The target was a DUF3297 family protein from Erythrobacter sp.

Target sequence: MSEETNPATNSGDVPPDHLSVNPRNSAFDAEVLGRGVGIKFKGRVRTDIEEYSISEGWVRVQAGKTTDRKGQPLTIKLNGPVEAWFEDLGENPPVAKKS

Starting nanobody binder, numbered sequentially along the chain: QVQLQESGGGLVQPGGSLTLSCAASGYIYLINAMGWFRQAPGKENEGVAAIVVFNGTTTYADSVKGRFTISRDNAKDTVYLRMNSLKPEDTAIYYCASSSGLSRNFPGYNYWGQGTQVTVSS

Computed backbone of the complex, before any changes:
Amino acid sequence: MSEETNPATNSGDVPPDHLSVNPRNSAFDAEVLGRGVGIKFKGRVRTDIEEYSISEGWVRVQAGKTTDRKGQPLTIKLNGPVEAWFEDLGENPPVAKKS
Amino acid sequence: QVQLQESGGGLVQPGGSLTLSCAASGYIYLINAMGWFRQAPGKENEGVAAIVVFNGTTTYADSVKGRFTISRDNAKDTVYLRMNSLKPEDTAIYYCASSSGLSRNFPGYNYWGQGTQVTVSS
């Protein structure tokens, strides 16, 4: 069996595999962000996620009050299952997840 | 690490107009949507209007459509709620709120101002 089965298996109108709110991050996508993205991480809906990867299984969240040397909030990476959906699709949107 | 400050509330007669302002500061890139919520005495908090930063999409509660307009001044990181044709039922504390990051919908509105009172009475 190959690791090709690791990529998220998704159908319908779903968010991308990797997304970041940070404009300096290569995964930043204003068109996607403008639709709003809901996240369930380790089975719980979260509203504090700043970056995620579904296929790699992680999220980034703010590290409390911690800031970097430029005064910006530091983030930490938490590993676990990630599910994502677009918030502009109403009830029961298609969900992107790793299968 | 986003701060929101409302202004512009006050007392106005039925049929009158007010414009509320909400200035954002701090980590502005975290803001996806900004909006206004209101709470009248004895009632639950309700969404009034919202605007998405990235594409300008606006949404309104049915009770205010055609009377209220939300807009954003990108240069000042400020959102406005222009309220026309005010009615006594619009009386409430109005809160500015913003979503964080990926989310643009409640319950993802994680930053809240202290509120500004709007009273519509003759």
């Amino acid at each position: 069996m190959s690791e090709e089965t690791n990529p998220a298996t998704n159908s319908g109108d779903v968010p991308p595999d990797h997304l970041s709110v940070n404009p300096r991050n290569s995964a930043f996508d204003a068109e996607v962000l403008g639709r709003g993205v809901g996240i369930k991480f380790k089975g719980r809906v979260r509203t504090d996620i700043e970056e995620y990867s579904i296929s790699e299984g992680w999220v980034r969240v703010q590290a409390g009050k911690t800031t970097d040397r430029k005064g910006q909030p530091l983030t930490i990476k938490l590993n676990g299952p990630v599910e994502a959906w677009f918030e502009d699709l109403g009830e029961n949107p298609p969900v992107a997840k790793k299968s | 690490q986003v701060q929101l400050q409302e202004s512009g509330g006050g007392l106005v007669q039925p049929g009158g107009s007010l414009t509320l302002s909400c200035a954002a500061s701090g980590y502005i890139y975290l803001i996806n949507a900004m909006g206004w919520f209101r709470q009248a005495p004895g009632k639950e908090n309700e969404g009034v209007a919202a605007i998405v930063v990235f594409n300008g999409t606006t949404t309104y509660a049915d009770s205010v459509k055609g009377r209220f307009t939300i807009s954003r001044d990108n240069a000042k990181d400020t959102v406005y709620l222009r309220m026309n044709s005010l009615k006594p039922e619009d009386t409430a504390i109005y809160y500015c709120a913003s979503s964080s990051g990926l989310s643009r919908n409640f319950p993802g509105y994680n930053y809240w101002g202290q509120g500004t009172q709007v009273t519509v009475s003759s």

All structures and binding effects here were computed rather than measured, and may be mistaken.

## Variant 1

The changes p.Val52Ile + p.Phe54Leu lay in the binder's CDR2. Val52 had rested on target Gly34, and Phe54 on target Phe28, Ala30, Leu33 and Gly34. The prediction was that the pair weakened binding. Ile52 kept its contact, but Leu54 reached only Ala30 and Leu33, and binder Asn55 lost a hydrogen bond. A ring may suit target Phe28 better than a branched chain.

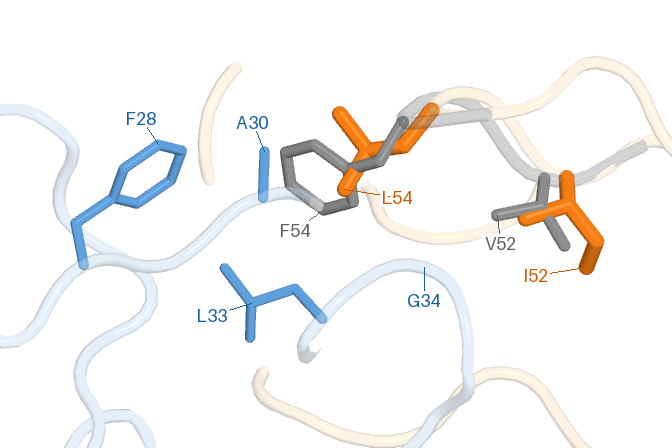
Binder changes p.Val52Ile + p.Phe54Leu near target Phe28, Ala30, Leu33 and Gly34, with old side chains gray, new ones orange and target residues blue. Only one of the repeated predictions is pictured each time, with dashes for its possible hydrogen bonds; some don't hold up in repeat predictions, and the text doesn't count them.

## Variant 2

In p.Tyr29Ser + p.Asn110Lys, the CDR1 tyrosine had covered target Val21, Asn22 and Pro23, and the CDR3 asparagine had hydrogen-bonded to target Thr47's backbone. Benchmarked against the running best, this variant ranked lower for predicted binding. Ser29 only grazed target Gln72, and Lys110 found no lasting partner. Serine was perhaps too small to cover that patch.

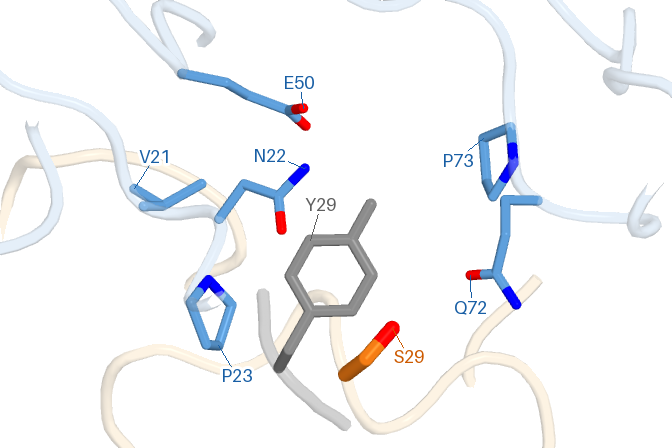
The p.Tyr29Ser change near target Val21, Asn22, Pro23 and Gln72.

## Variant 3

Next came p.Ser100Asn + p.Leu102Ile + p.Pro107Ser, all in CDR3. Ser100 had bonded to target Thr47's backbone, which Pro107 lay near. Leu102 had filled a hydrophobic pocket of target Leu19, Val21, Val37, Ile39, Ile49 and Tyr52. For this trio, computed binding was far lower. Asn100 bonded to target Glu50, Ile102 stayed in the pocket, and Ser107 only brushed Thr47. Binder Asn105 lost its hydrogen bonds to target Glu87, but the contacts did not explain so large a drop.

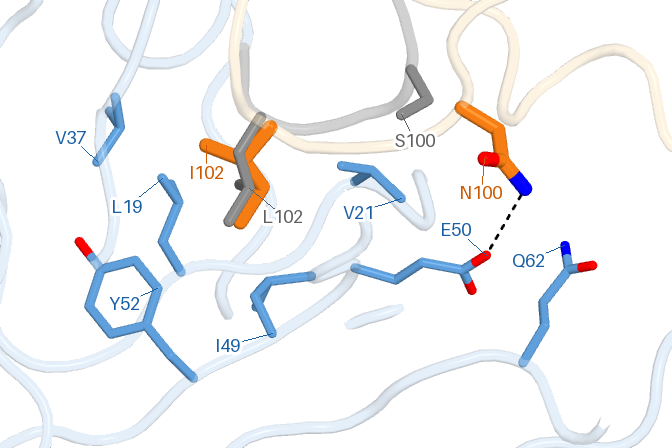
The changes p.Ser100Asn + p.Leu102Ile near target Val37, Ile49, Glu50 and Tyr52.

## Variant 4

This variant combined p.Asn32Ile + p.Phe54His + p.Gly101Ser. Asn32 had bonded to target Leu33's backbone, Phe54 had lain against target Phe28 and the adjacent helix, and Gly101 had skimmed target Val21 and Leu33. On this prediction, the changes made binding weaker. Ile32 met Val21 and Leu33, His54 kept Phe28 and Ala30, and Ser101 bonded to target Thr47's backbone. Binder Asn55 and Arg104 both lost hydrogen bonds to target Gly34, possibly outweighing the gains.

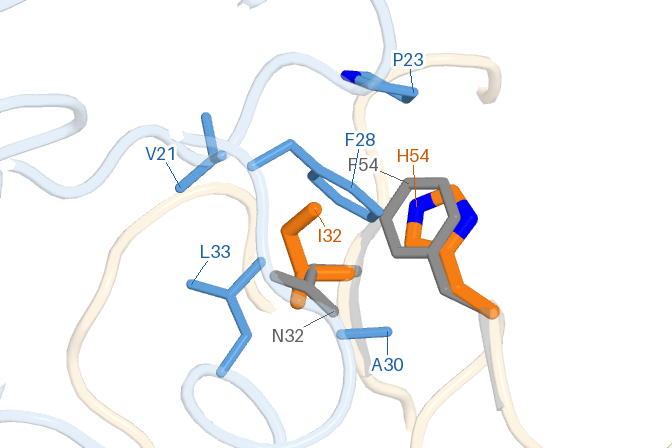
The changes p.Asn32Ile + p.Phe54His near target Val21, Phe28, Ala30 and Leu33, with the old binder overlaid on the new pose.

## Variant 5

The set p.Leu30Arg + p.Val52Asn + p.Leu102Ile + p.Asn105Gly replaced residues that had touched, respectively, target Glu50, Gly34, the pocket and Glu87. Modelled binding was severely impaired. No reliable pose emerged, so the loss could not be traced to any one change.

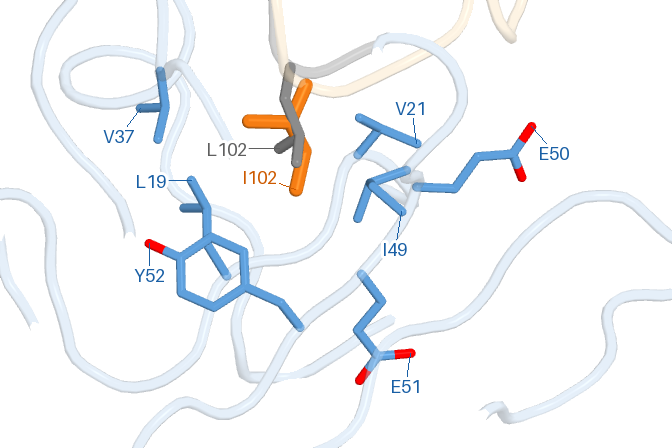
The p.Leu102Ile change near target Leu19, Val21, Val37, Ile49 and Tyr52.

## Variant 6

The pair p.Leu102His + p.Ser103Asn altered the pocket leucine and its neighbor, which had hydrogen-bonded to target Glu87. With these changes, the binder was predicted to rank far below the running best. Its placement was uncertain. Burying polar histidine among hydrocarbon side chains was plausibly costly, although Asn103 may have contributed.

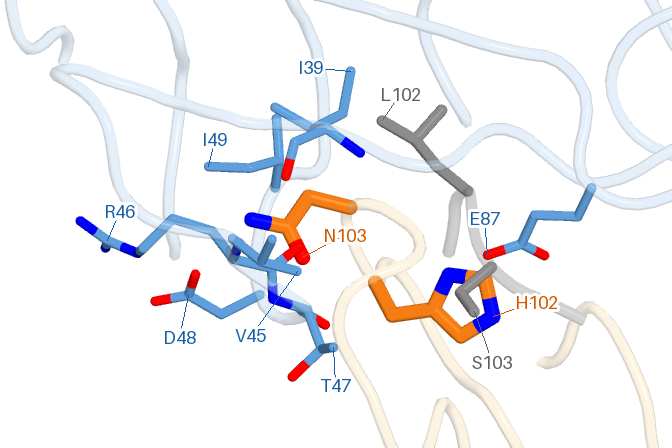
The changes p.Leu102His + p.Ser103Asn, overlaid on the earlier pose, near target Ile39, Thr47, Ile49 and Glu87.

## Variant 7

In p.Phe54Tyr + p.Asn55Ser + p.Leu102Ile, Phe54 had contacted target Phe28 and the helix, Asn55 had bonded to target Gly34's backbone, and Leu102 had occupied the pocket. The expectation was that these changes greatly weakened binding. Tyr54 lost Gly34, Ser55 barely reached it, and binder Asn110 released target Thr47. Ile102 remained well packed, so a looser hold on the helix was one possible cause.

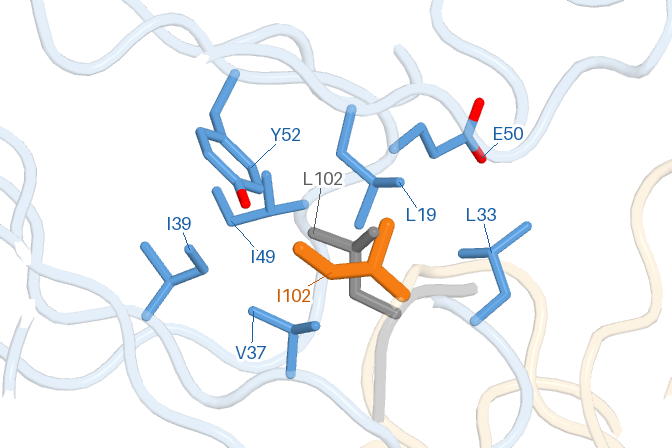
The p.Leu102Ile change near target Leu19, Leu33, Val37, Ile39 and Ile49.

## Variant 8

The changes p.Leu30Thr + p.Phe54Asn + p.Ser100Asp replaced residues that had met target Glu50, the Phe28 patch and Thr47, respectively. Against the running best, the variant ranked far lower for computed binding. It had no dependable pose. Losing the ring may have hurt, as may placing an acid near target Asp48 and Glu50.

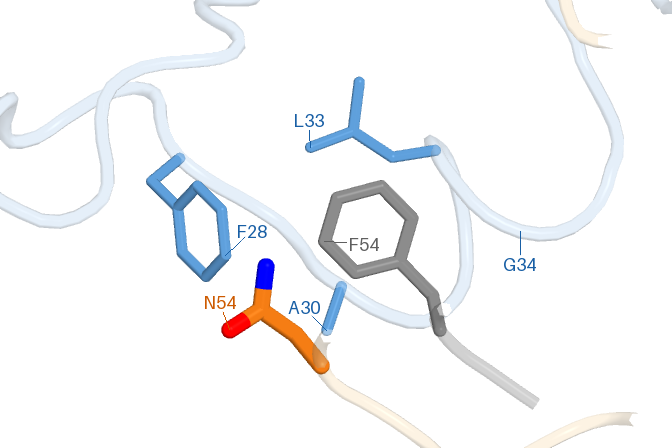
The p.Phe54Asn change near target Phe28, Ala30, Leu33 and Gly34.

## Variant 9

Here p.Phe54Asn + p.Tyr111Trp exchanged the ring beside target Phe28 and a tyrosine that had grazed target Gln62. For this pair, predicted binding was much lower. The binder shifted, with Asn54 holding only target Ala30 and Trp111 making only glancing contact. Binder Asn32, Arg104 and Asn110 lost hydrogen bonds. Asparagine was probably too small to replace the ring's packing.

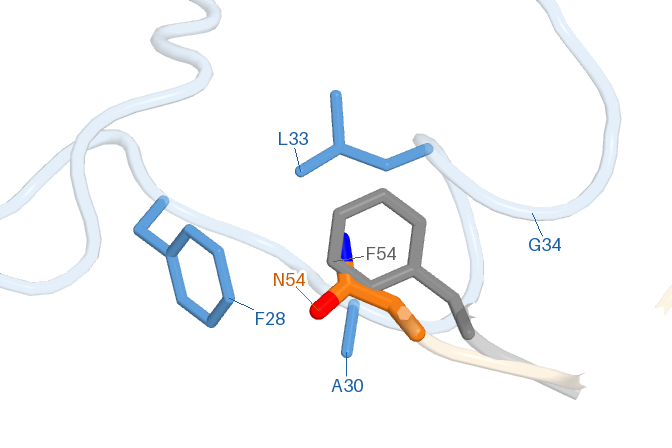
The p.Phe54Asn change beside target Phe28, Ala30, Leu33 and Gly34.

## Variant 10

The pair p.Tyr29Phe + p.Phe54Thr altered the rings covering target Val21 to Pro23 and the Phe28 patch. On this prediction, binding became much weaker. Phe29 retained only Pro23, while Thr54 scarcely touched target Ala30 and Gly34. Reduced packing at both sites was a likely cause.

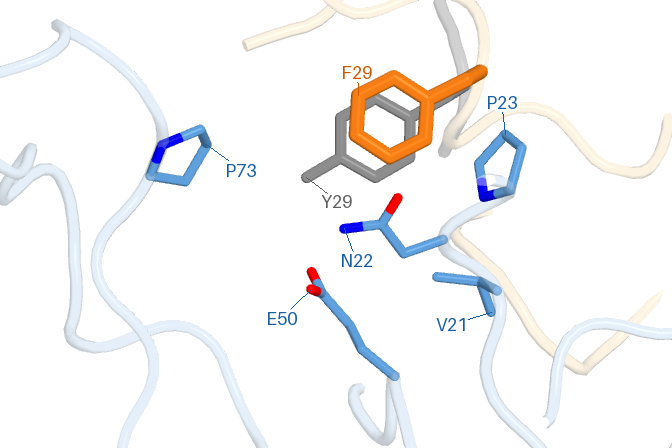
The p.Tyr29Phe change near target Val21, Asn22 and Pro23.

## Variant 11

In p.Tyr29Phe + p.Val52Pro, the old residues had rested on target Val21 to Pro23 and on Gly34. Computed binding was badly impaired. Phe29 only brushed Pro23, Pro52 made no stable contact, and binder Asn32 lost its bond to target Leu33. Proline, which restricts the backbone and lacks an amide hydrogen, may have distorted CDR2.

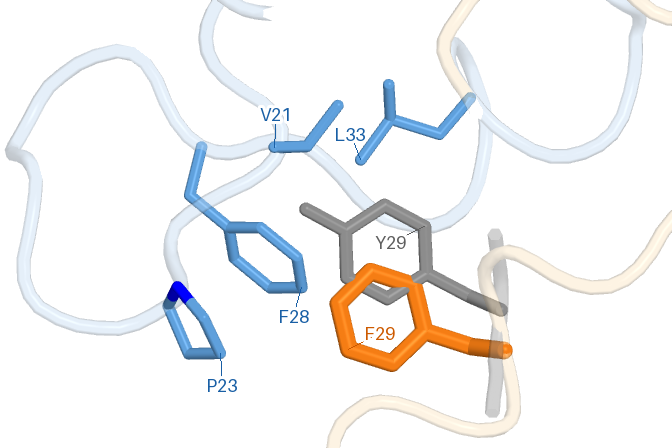
The p.Tyr29Phe change near target Val21, Pro23, Phe28 and Leu33, with the old binder overlaid on the new pose.

## Variant 12

The set p.Leu102Lys + p.Gly108Glu + p.Asn110Ser replaced the pocket leucine, a glycine grazing target Thr47 and an asparagine bonded to Thr47's backbone. With these changes, the binder likely ranked far below the running best in predicted binding. No convincing pose was found. The hydrophobic pocket would be expected to resist lysine's charge, and target Asp48 may have repelled Glu108.

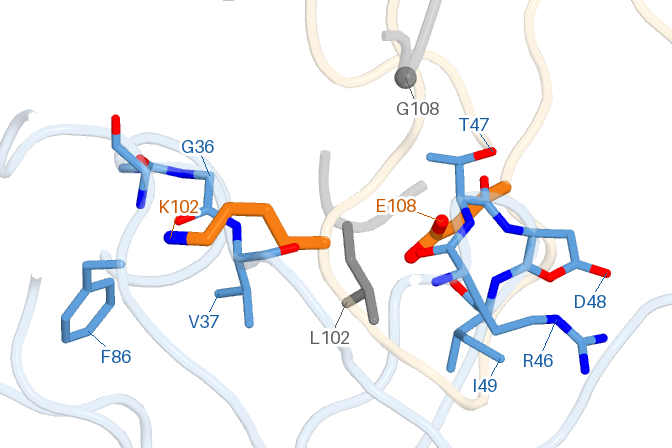
The changes p.Leu102Lys + p.Gly108Glu, overlaid on the earlier pose, near target Val37, Thr47, Asp48 and Ile49.

## Variant 13

In p.Asn32Asp + p.Gly101Ala, Asn32 had bonded to target Leu33's backbone, and Gly101 had lain close to target Val21 and Leu33. The forecast was that the pair sharply weakened binding. The binder could not be placed with confidence. Aspartate cannot donate a hydrogen bond as asparagine does, and its charge may have suited those hydrophobic neighbors poorly.

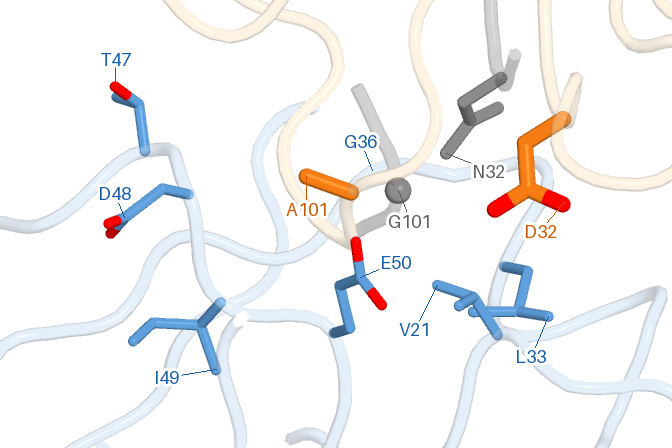
The changes p.Asn32Asp + p.Gly101Ala near target Val21, Leu33, Thr47 and Ile49.

## Variant 14

The changes p.Ser103Asp + p.Asn110Tyr + p.Tyr111Trp replaced hydrogen-bond partners of target Glu87 and Thr47, and the tyrosine near target Gln62. Measured only by computation against the running best, the variant ranked far lower for binding. Its pose was unresolved. Asp103 would have faced Glu87 with a like charge, a plausible though unisolated cause.

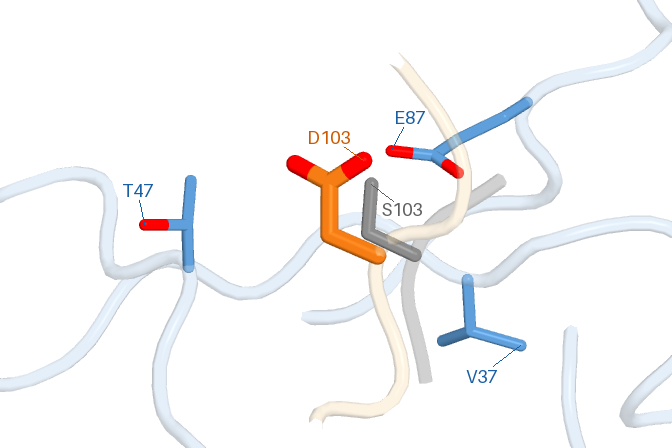
The p.Ser103Asp change near target Val37, Thr47 and Glu87.

## Variant 15

This variant combined p.Phe54His + p.Gly101Ser + p.Leu102Ile + p.Gly108Ala. Phe54 had covered the target's Phe28 patch and Leu102 had filled its pocket, while Gly101 had skimmed target Val21 and Leu33, and Gly108 target Thr47. For this set, predicted binding was higher, and it became the running best.

His54 kept Phe28 and Ala30. Ser101 and Ala108 each bonded to Thr47's backbone and packed against target Asp48. Ile102 made backbone hydrogen bonds to both target Val37 and Ile49, where leucine had bonded only to Val37. Replacing flexible glycines may have steadied CDR3 along the target's chain. Because His54, Ser101 and Ile102 had all appeared in losing variants, their value seemed to depend on context.

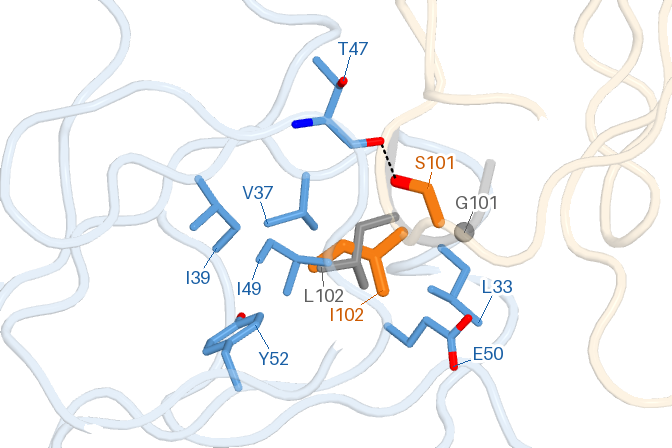
The changes p.Gly101Ser + p.Leu102Ile near target Val37, Thr47, Ile49 and Tyr52.

## Variant 16

The set p.Leu30Asn + p.Ser100Asn + p.Asn105Lys was built on variant 15. There, Leu30 had touched target Asn22 and Pro73, Ser100 had bonded to target Glu50 and Gln62, and Asn105 to target Glu87. On this prediction, the changes made binding stronger, and all were carried forward. Asn30 lay against target Val21 and Asn22, Asn100 against Glu50, and Lys105 against Glu87. Hydrogen bonds were lost, so the contacts did not readily explain the gain. Lysine's positive charge may have suited the acidic surface, although no salt bridge was seen.

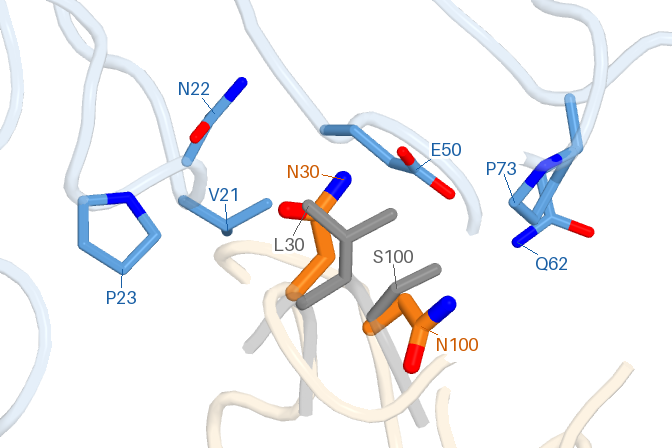
The changes p.Leu30Asn + p.Ser100Asn near target Val21, Asn22, Glu50 and Gln62.

## Variant 17

Next came p.Tyr29Val + p.Asn32Glu + p.Asn55His + p.Tyr111Phe. In variant 16, Tyr29 had grazed target Pro23 and Arg24, and Asn32 had packed against target Val21 and Leu33. Asn55 had bonded to target Ala30's backbone, and Tyr111 to target Gln62. Modelled binding was greatly impaired. Val29 and Glu32 kept similar contacts, His55 lay along the helix without the hydrogen bond, and Phe111, lacking a hydroxyl, lost its bond to Gln62. Those losses and a charge against hydrophobic residues were plausible costs.

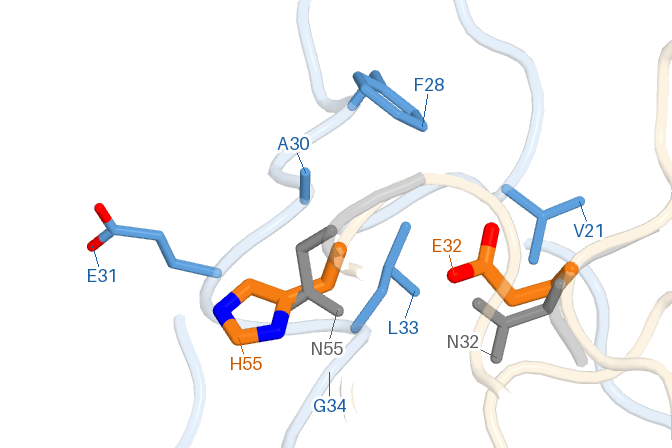
The changes p.Asn32Glu + p.Asn55His near target Val21, Ala30, Glu31, Leu33 and Gly34.

## Variant 18

The pair p.Tyr29Leu + p.Pro107Ser was also made on variant 16, where Tyr29 had barely reached target Pro23 and Arg24, and Pro107 had rested on target Thr47. With these changes, the binder ranked above the running best in predicted binding, and both were kept. Leu29 packed against Pro23 and Arg24, and Ser107 hydrogen-bonded to Thr47. Either could have helped. Ser107 had made no such bond in variant 3, suggesting that it relied on the remodelled CDR3.

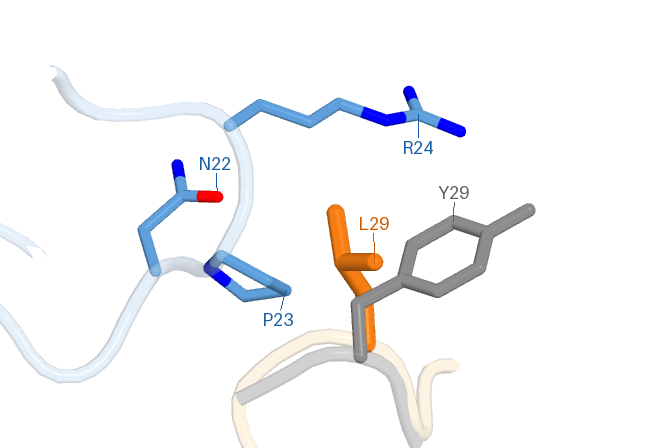
The p.Tyr29Leu change near target Asn22, Pro23 and Arg24.

## The overall best design

Variant 18 was the overall best, carrying the changes from variants 15, 16 and 18. Its predicted binding far exceeded that of the start, and its interface was modelled with confidence.

Final sequence: QVQLQESGGGLVQPGGSLTLSCAASGYILNINAMGWFRQAPGKENEGVAAIVVHNGTTTYADSVKGRFTISRDNAKDTVYLRMNSLKPEDTAIYYCASSNSISRKFSAYNYWGQGTQVTVSS

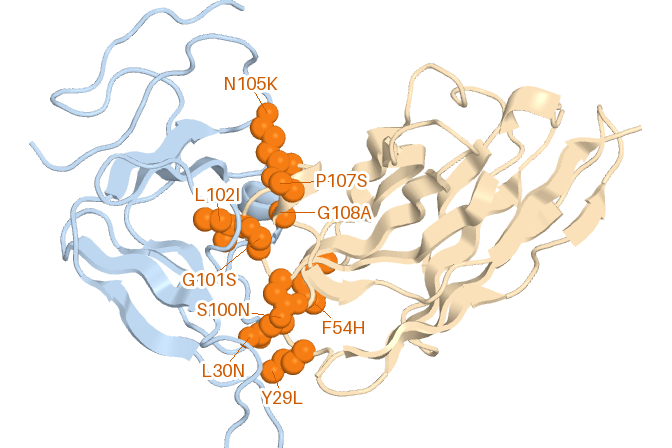
The whole final complex, with the target pale blue, the binder pale orange and side chains that differ from the start as orange spheres.

## What the target wanted from a binder

The predictions favored an aliphatic side chain at binder position 102, here isoleucine, buried in the target's pocket and backbone-bonded to target Val37 and Ile49. Around it they favored small residues at binder 101, 107 and 108 against target Thr47, Ser103 bonded to target Glu87, and Lys105 alongside. Binder Arg104 held target Gly34 and Glu87, and Asn100 lay on target Glu50.

At the edges, they favored a histidine or phenylalanine ring at binder 54 against target Phe28, leucine at 29 over target Pro23 and Arg24, asparagines at 30 and 32 near target Val21, and Tyr111 bonded to target Gln62.

They disfavored polar or charged residues at binder 102, non-aromatic residues at 54, proline at 52, and acids at 32, 100, 103 or 108. Every variant carried several changes, so these preferences remained inferences from combinations.